# Stepwise edits to a nanobody designed against a Stenotrophomonas DUF3757 protein

The target was a DUF3757 domain-containing protein from Stenotrophomonas.

Target sequence: MKYVHGLLLLCLSTGVAGTAAAQEEHCPSPGSIRALPHGLYLVDDPGSPRWLGIAQGGVGGAVTGFASGIVRPHADDETIGFLHGCSYHLQRGEILLKHEDGNDLVALKNLPAWERKKGLFGIVYHECTGPAQVCRFSR

Starting nanobody, numbered sequentially rather than by an antibody scheme: QVQLVESGGGLVQAEGSLRLSCLVSGDISNILNVGWYRQAPGKQREFVARIHLNGLINYADSVRGRFTISKDNSKKTLYLQMGSLQPEDTAVYYCRLSLFESYWGQGTQVTVSS

Predicted complex (target, then binder):
């Protein structure tokens, strides 16, 4: 019977799950975002980091989908960078959600999901446009 | 240190066009976005348009379809092409650059006459 292997994996996963869950994160799913009064957008799920965005000047409405995760590279290592945020489409415009720790330094995970791009004023960044759950990074 | 210098304001007739410029200088490696705000006499400052690091653009509903935000990466210059101008567009227009904190230009006056 292979349930002993399953039980061991489950127990090891449970015993180590807290450590692994605390180390690796991903962009919040669009469904986890609550639109609050005054243009606030909040992710506040139990056991997960908080994310916050503020819509101004006619930007707003319901969250309609994930747009991208954005990390700005550290000069010495293209797989390490500053977490810029995760962006989402709204009925009117787009919103950038910032992690509660701000522009903290992270390592990119699931590297094939990230693409190096050149953006505003020639600043280089990494972008993940796949579903939010594949745009992964760790502290 | 970051500096923002707006130019291109002036007096224009209704239905006219005007192009604003904002020259950005200093260390902007941590930029989040750059955009335009405006403040009419007796009103609160309001958002007009913004470009994010990743190229996403937002417009206020009142200007969508009439104004176009753009940039020149090599010149580190932000533009606002304003078309179909109406007297209600009369305001001081400010360039705003967001890093960890906001930086504002001095503003440039736009006056639309009937």
């Amino acid at each position: 019977m292979k349930y002993v292997h399953g039980l061991l994996l489950l127990c090891l996963s449970t015993g180590v799950a807290g450590t692994a869950a605390a180390q690796e994160e991903h962009c919040p799913s669009p469904g986890s975002i609550r639109a609050l009064p005054h243009g606030l957008y909040l992710v506040d799920d139990p056991g997960s980091p908080r994310w916050l965005g503020i819509a101004q000047g006619g930007v707003g409405g319901a969250v309609t989908g994930f747009a991208s995760g954005i990390v700005r590279p550290h000069a010495d290592d293209e797989t390490i960078g500053f977490l810029h945020g995760c962006s989402y489409h709204l009925q009117r415009g787009e919103i950038l959600l910032k992690h509660e720790d701000g522009n903290d330094l992270v390592a990119l995970k699931n590297l094939p999901a990230w693409e190096r791009k050149k953006g505003l004023f020639g600043i280089v960044y990494h972008e993940c446009t796949g579903p939010a759950q594949v745009c992964r990074f760790s502290r | 240190q970051v500096q923002l210098v707006e130019s291109g304001g002036g007096l224009v007739q209704a239905e006219g066009s005007l192009r604003l410029s904002c020259l950005v200088s200093g260390d902007i490696s941590n930029i989040l976005n750059v955009g335009w705000y405006r403040q009419a006499p007796g009103k609160q400052r309001e958002f007009v348009a913004r470009i994010h690091l990743n190229g996403l653009i937002n417009y206020a509903d009142s200007v969508r379809g009439r104004f176009t935000i753009s940039k020149d990466n090599s010149k580190k210059t932000l533009y606002l092409q304003m078309g179909s101008l109406q007297p209600e567009d009369t305001a001081v227009y400010y360039c705003r650059l967001s890093l960890f904190e906001s930086y504002w230009g001095q503003g440039t006056q736009v006056t639309v006459s009937s």

All structures and binding outcomes described here were computed predictions, not measurements.

## 1. Leu56Tyr

Leu56Tyr was a predicted improvement on the starting design. In the binder's CDR2, Leu56 had rested against target Glu94. Tyrosine kept that contact, extended it to target Gly93 and formed a hydrogen bond to the Glu94 backbone. A broad ring with a polar tip probably suited this exposed stretch of main chain better than an aliphatic side chain did. The variant became the current lead.

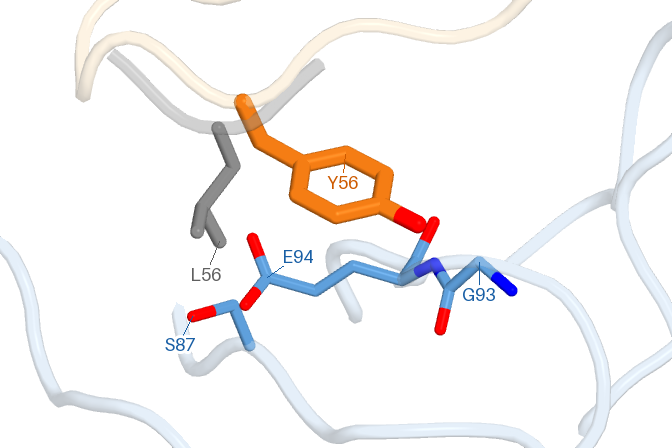
Leu56Tyr, with the old side chain in gray, the new one in orange and target Ser87, Gly93 and Glu94 in blue. Dashes in these pictures mark polar contacts in a single prediction; some don't hold up in repeat predictions, and the text doesn't count them.

## 2. Ile28Glu

With Ile28Glu, affinity was expected to fall below that of the current lead. Ile28 in CDR1 had packed against target Phe121, whereas glutamate only grazed target Arg72, Phe121 and Ile123. Binder Asn30 also lost its contacts with Arg72, and binder Arg50 its hydrogen bond to the target Gln56 backbone. A carboxylate was probably a poor partner for the aromatic surface, and the edit was dropped.

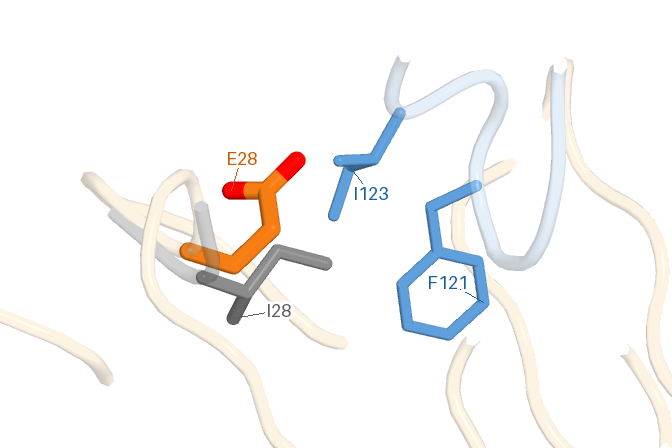
Ile28Glu beside target Phe121 and Ile123.

## 3. Leu53Ser + Tyr59Phe

For Leu53Ser + Tyr59Phe, the prediction was greatly weakened binding relative to the current lead. Within CDR2, Leu53 had nestled against target Arg72, His84, Ile123 and Tyr125 and shared a backbone hydrogen bond with target Leu120, while Tyr59 had only brushed target Gly57. The variant could not be placed reliably on the target and was discarded. Removing leucine's nonpolar bulk was the likelier cause, although neither edit was tested alone.

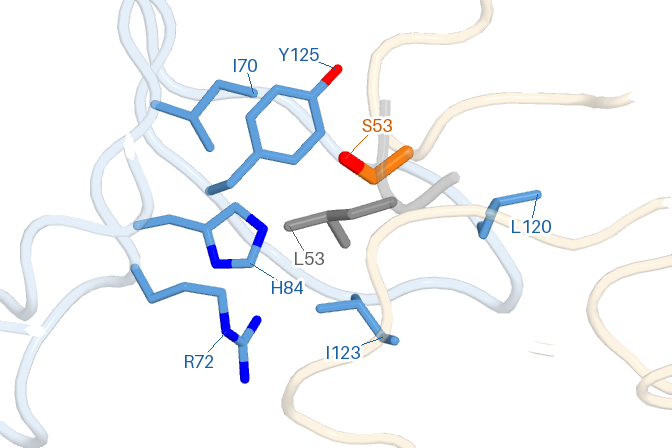
Leu53Ser among target Ile70, Arg72, His84, Leu120, Ile123 and Tyr125.

## 4. Tyr59Asn

On evaluation, Tyr59Asn was predicted to bind about as strongly as the current lead. The CDR2 tyrosine had made only glancing contact with target Gly57, and asparagine found no lasting partner. The position appeared to contribute little to the interface, and Tyr59 was retained.

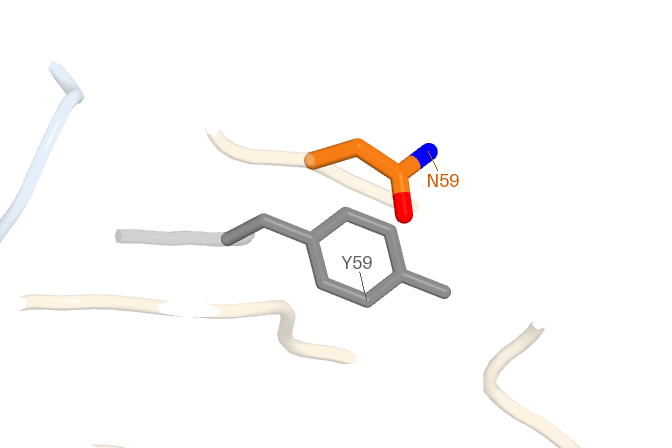
Tyr59Asn, with no target residue near enough to be drawn.

## 5. Arg50Tyr

Predicted binding stayed about level with the current lead after Arg50Tyr. This CDR2 position exchanged a hydrogen bond to the target Gln56 backbone for packing against target Val59. The backbone of binder Ile31 gained a hydrogen bond to target His84, and binder Leu32 and Phe100 reached target Leu96 and Lys98, respectively. However, binder Asn54 left target Ile70, and binder Tyr56 lost its bond to the target Glu94 backbone. Gains and losses may have cancelled, and the edit was not kept.

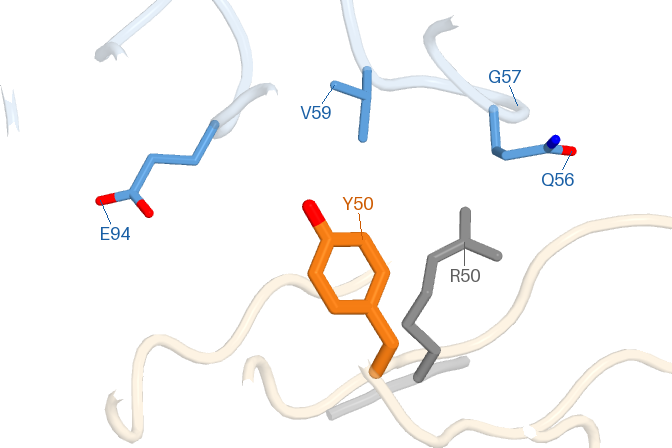
Arg50Tyr near target Gln56, Gly57, Val59 and Glu94.

## 6. Ser29Pro + Tyr59Gln

As modelled, Ser29Pro + Tyr59Gln appeared to impair binding relative to the current lead. In CDR1, proline lost the backbone hydrogen bond that Ser29 had made to target Arg72, and neighbouring Ile28 came away from target Phe121. Binder Gln59, like tyrosine, scarcely reached target Gly57. Because that position had tolerated asparagine, proline's constraint on the loop was the more plausible cause, though it was not isolated. Both edits were set aside.

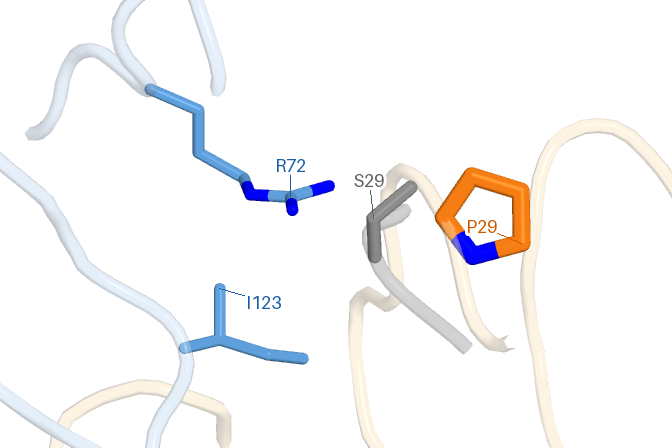
Ser29Pro beside target Arg72 and Ile123.

## 7. Arg50Asn

Arg50Asn represented a computed improvement on the current lead. Asparagine gave up arginine's hydrogen bond to the target Gln56 backbone and made no persistent contact itself. Instead, binder framework residue Phe47 settled against Gln56 and binder Asn58 bonded to the target Glu94 backbone, while binder Phe100 left target Asn103. A side chain smaller than arginine or tyrosine may have let its neighbours fit more closely. The edit was carried forward.

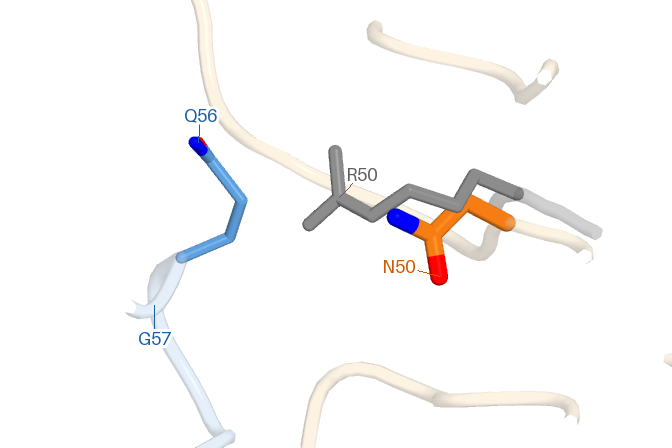
Arg50Asn near target Gln56 and Gly57.

## 8. Asn54Ser

With Asn54Ser, affinity was expected to drop far below that of the current lead. Asn54 in CDR2 had lain against target Ile70 and Tyr125 and hydrogen-bonded to target Glu94. Serine only skimmed these residues and target Glu127, probably because it was too small to fill the space. Binder Phe100 regained contact with target Asn103, evidently without compensating, and the edit was rejected.

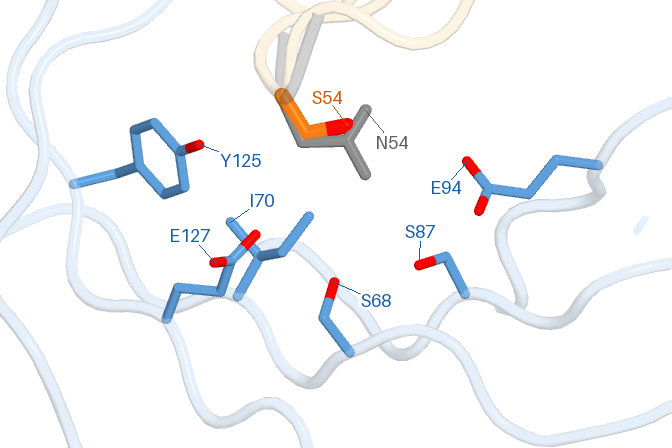
Asn54Ser among target residues including Ile70, Glu94, Tyr125 and Glu127.

## 9. Leu53Met

For Leu53Met, the prediction was weakened binding relative to the current lead. Methionine preserved this CDR2 position's backbone bond with target Leu120 and its packing against target Arg72, His84 and Tyr125, but no longer engaged target Ile123. Since both side chains are hydrophobic and similar in size, leucine's branched shape seemed to matter. Leu53 remained.

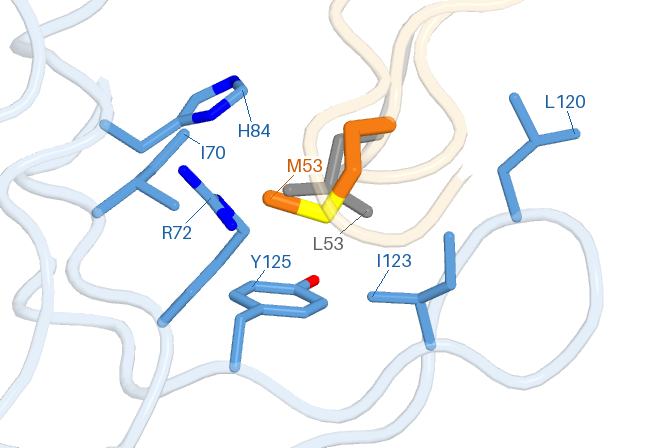
Leu53Met among target Ile70, Arg72, His84, Leu120, Ile123 and Tyr125.

## 10. Asn54Thr + Gly55Glu

On evaluation, Asn54Thr + Gly55Glu was predicted to bind more strongly than the current lead. In CDR2, Thr54 lost the hydrogen bond to target Glu94 but stayed against target Ile70 and Tyr125, perhaps through the methyl group that serine lacks. Binder Glu55 reached target Gly119, where glycine had made no stable contact. The two contributions could not be separated, and both edits were carried forward.

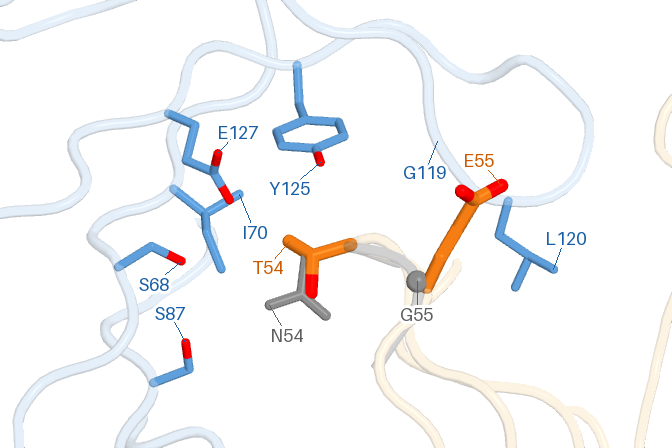
Asn54Thr + Gly55Glu with target residues including Ile70, Gly119, Leu120 and Tyr125.

## 11. His52Thr

Predicted binding rose above that of the current lead after His52Thr. The CDR2 histidine had only brushed target Leu120, and threonine made similarly faint contact with target Glu94 and Leu120. These contacts did not explain the gain. The variant became the current lead.

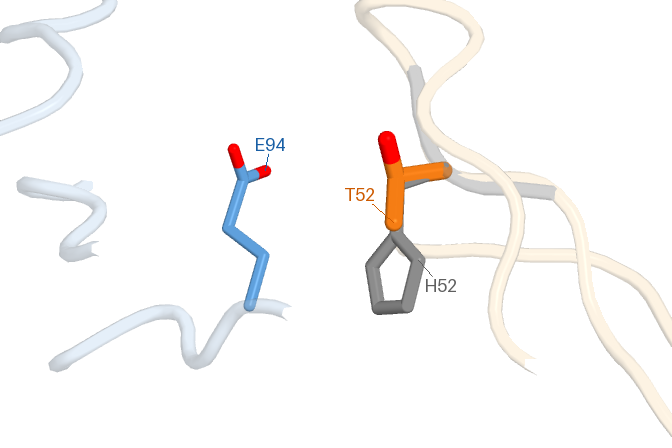
His52Thr beside target Glu94.

## 12. Asn58Ser + Phe100Tyr

As modelled, Asn58Ser + Phe100Tyr appeared to leave binding much as in the current lead. In CDR2, serine lost asparagine's packing against target Val59 and its bond to the target Glu94 backbone. In CDR3, tyrosine met target Asn103 as phenylalanine had. Binder Asn30 gained packing and a hydrogen bond with target Arg72, possibly offsetting the losses. Neither edit was adopted.

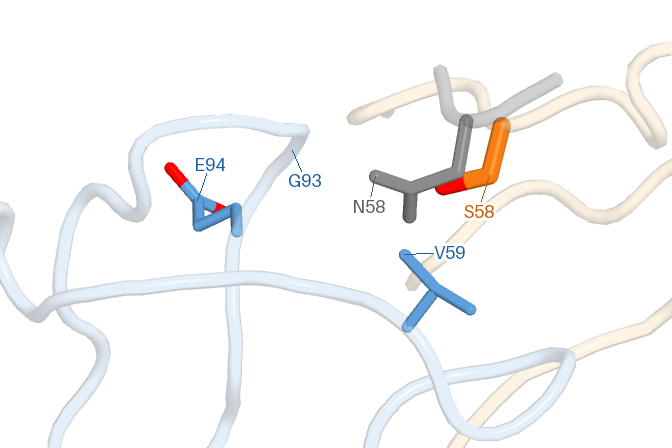
Asn58Ser near target Val59, Gly93 and Glu94.

## 13. Ile51Val + Phe100His

Ile51Val + Phe100His brought essentially no predicted change from the current lead. Position 51 in CDR2 stayed at the fringe of target Leu120, while His100 in CDR3 lost phenylalanine's contact with target Asn103. Binder framework residue Asn73 gained packing against Leu120. The result suggested that the CDR3 contact was of minor importance, and the current lead was kept.

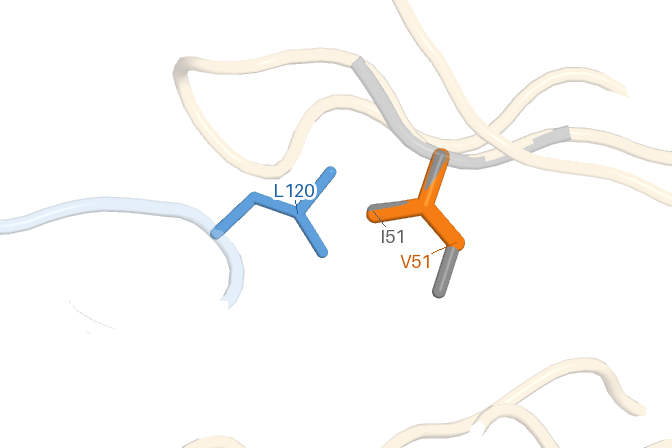
Ile51Val beside target Leu120.

## 14. Leu53Lys

With Leu53Lys, affinity was expected to decrease relative to the current lead. Lysine maintained the CDR2 backbone bond with target Leu120 and still lay against target His84 and Tyr125. However, it lost packing with target Ile123 and Arg72 and brought a positive charge close to the latter. Arg72 also exchanged its hydrogen bond with the binder Ser29 backbone for one with binder Asn30. Repulsion and poorer packing probably both contributed, and the edit was dropped.

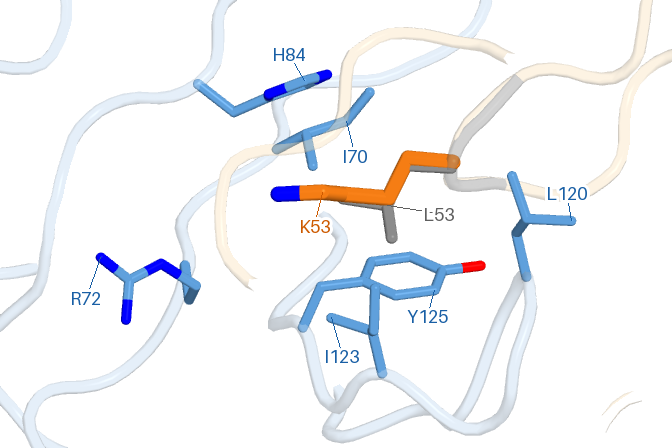
Leu53Lys among target Ile70, Arg72, His84, Leu120, Ile123 and Tyr125.

## 15. Leu32Trp

For Leu32Trp, the prediction was roughly unchanged binding relative to the current lead. Leucine in CDR1 had touched target Lys98, whereas the larger indole spread over target Ser87, Glu94, Ile95 and Leu96. Binder Asn30 and the Ile31 backbone gained hydrogen bonds to target Arg72 and His84, respectively, and binder Phe47 traded target Gln56 for Gly58. Meanwhile, binder Leu53 parted from Arg72, and binder Asn58 from target Val59. The added bulk seemed merely to redistribute contacts, and Leu32 was retained.

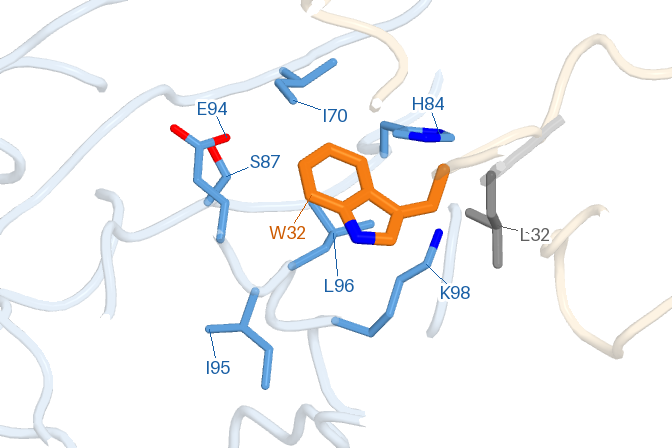
Leu32Trp with target residues including Ser87, Glu94, Ile95, Leu96 and Lys98.

## 16. Glu55Trp

On evaluation, Glu55Trp was predicted to bind more weakly than the current lead. Like the CDR2 glutamate, tryptophan packed against target Gly119 and Leu120, and it added a hydrogen bond to the target Lys118 backbone. Binder Asn30 also gained contacts with target Arg72. The contacts therefore did not account for the decline, although losing a negative charge near Lys118 was one possible cause. Glu55 stayed.

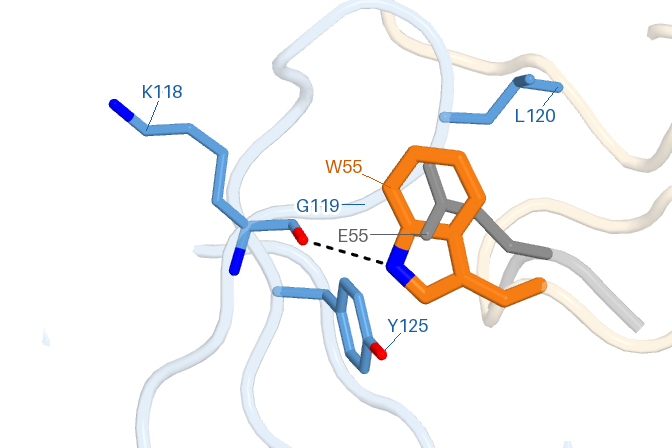
Glu55Trp near target Lys118, Gly119, Leu120 and Tyr125.

## 17. Tyr56Asp

Predicted binding went down from the current lead after Tyr56Asp. The CDR2 tyrosine had covered target Gly93 and Glu94, whereas aspartate lost this packing and placed its negative charge near that of Glu94. Binder Asn58 also lost its bond to the Glu94 backbone. Repulsion probably compounded the removal of the ring, and the edit was rejected.

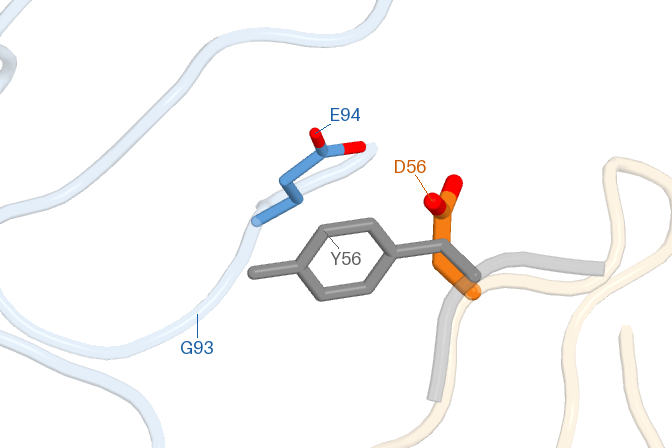
Tyr56Asp beside target Gly93 and Glu94.

## 18. Leu32His + Phe100Ile

As modelled, Leu32His + Phe100Ile appeared to leave binding about equal to that of the current lead. His32 in CDR1 kept leucine's contact with target Lys98 and added target His84, while Ile100 in CDR3 lost touch with target Asn103. This agreed with the tolerance seen earlier at both positions, and neither edit was carried forward.

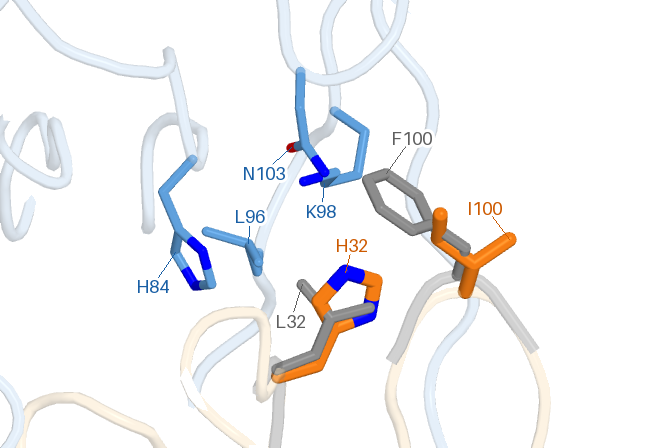
Leu32His + Phe100Ile with target His84, Leu96, Lys98 and Asn103.

## Final design and predicted preferences of the target

The best design was variant 11, which carried Arg50Asn + His52Thr + Asn54Thr + Gly55Glu + Leu56Tyr, all in CDR2. It was predicted to bind far better than the starting design, and its interface was modelled with confidence.

Final sequence: QVQLVESGGGLVQAEGSLRLSCLVSGDISNILNVGWYRQAPGKQREFVANITLTEYINYADSVRGRFTISKDNSKKTLYLQMGSLQPEDTAVYYCRLSLFESYWGQGTQVTVSS

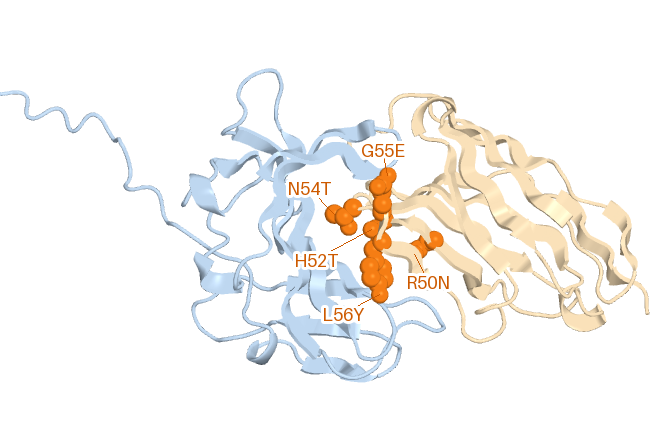
The whole final complex, with the target in pale blue, the binder in pale orange and the side chains that differ from the start as orange spheres.

The predictions favored a binder that covered the hydrophobic patch formed by target Leu120, Phe121 and Ile123. Binder Val24, Ile28, Ile31 and Val34 supplied aliphatic side chains there, supported by framework Asn73 and Lys76, while the binder Ser29 backbone bonded to target Arg72. Of these positions, only 28 and 29 were edited. Glutamate was disfavored at 28, as was a variant containing proline at 29.

In CDR2, the predictions favored branched, nonpolar leucine at 53, against target Arg72, His84, Ile123 and Tyr125. Position 54 appeared to need enough bulk to meet target Ile70 and Tyr125, and threonine there did best in combination with Glu55. Tyrosine was preferred at 56, over target Gly93 and Glu94. Compact polar residues were favored at 50 and 52 despite making little direct contact. Binder positions 32, 51, 58, 59 and 100 each tolerated at least one substitution, alone or paired, without predicted benefit.

The predictions argued against a positive charge at binder position 53 near target Arg72, a negative charge at 56 near target Glu94, methionine or probably serine at 53, serine at 54 and tryptophan at 55. Additional contacts did not reliably improve predicted binding, and matching the local shape and charge seemed to matter more.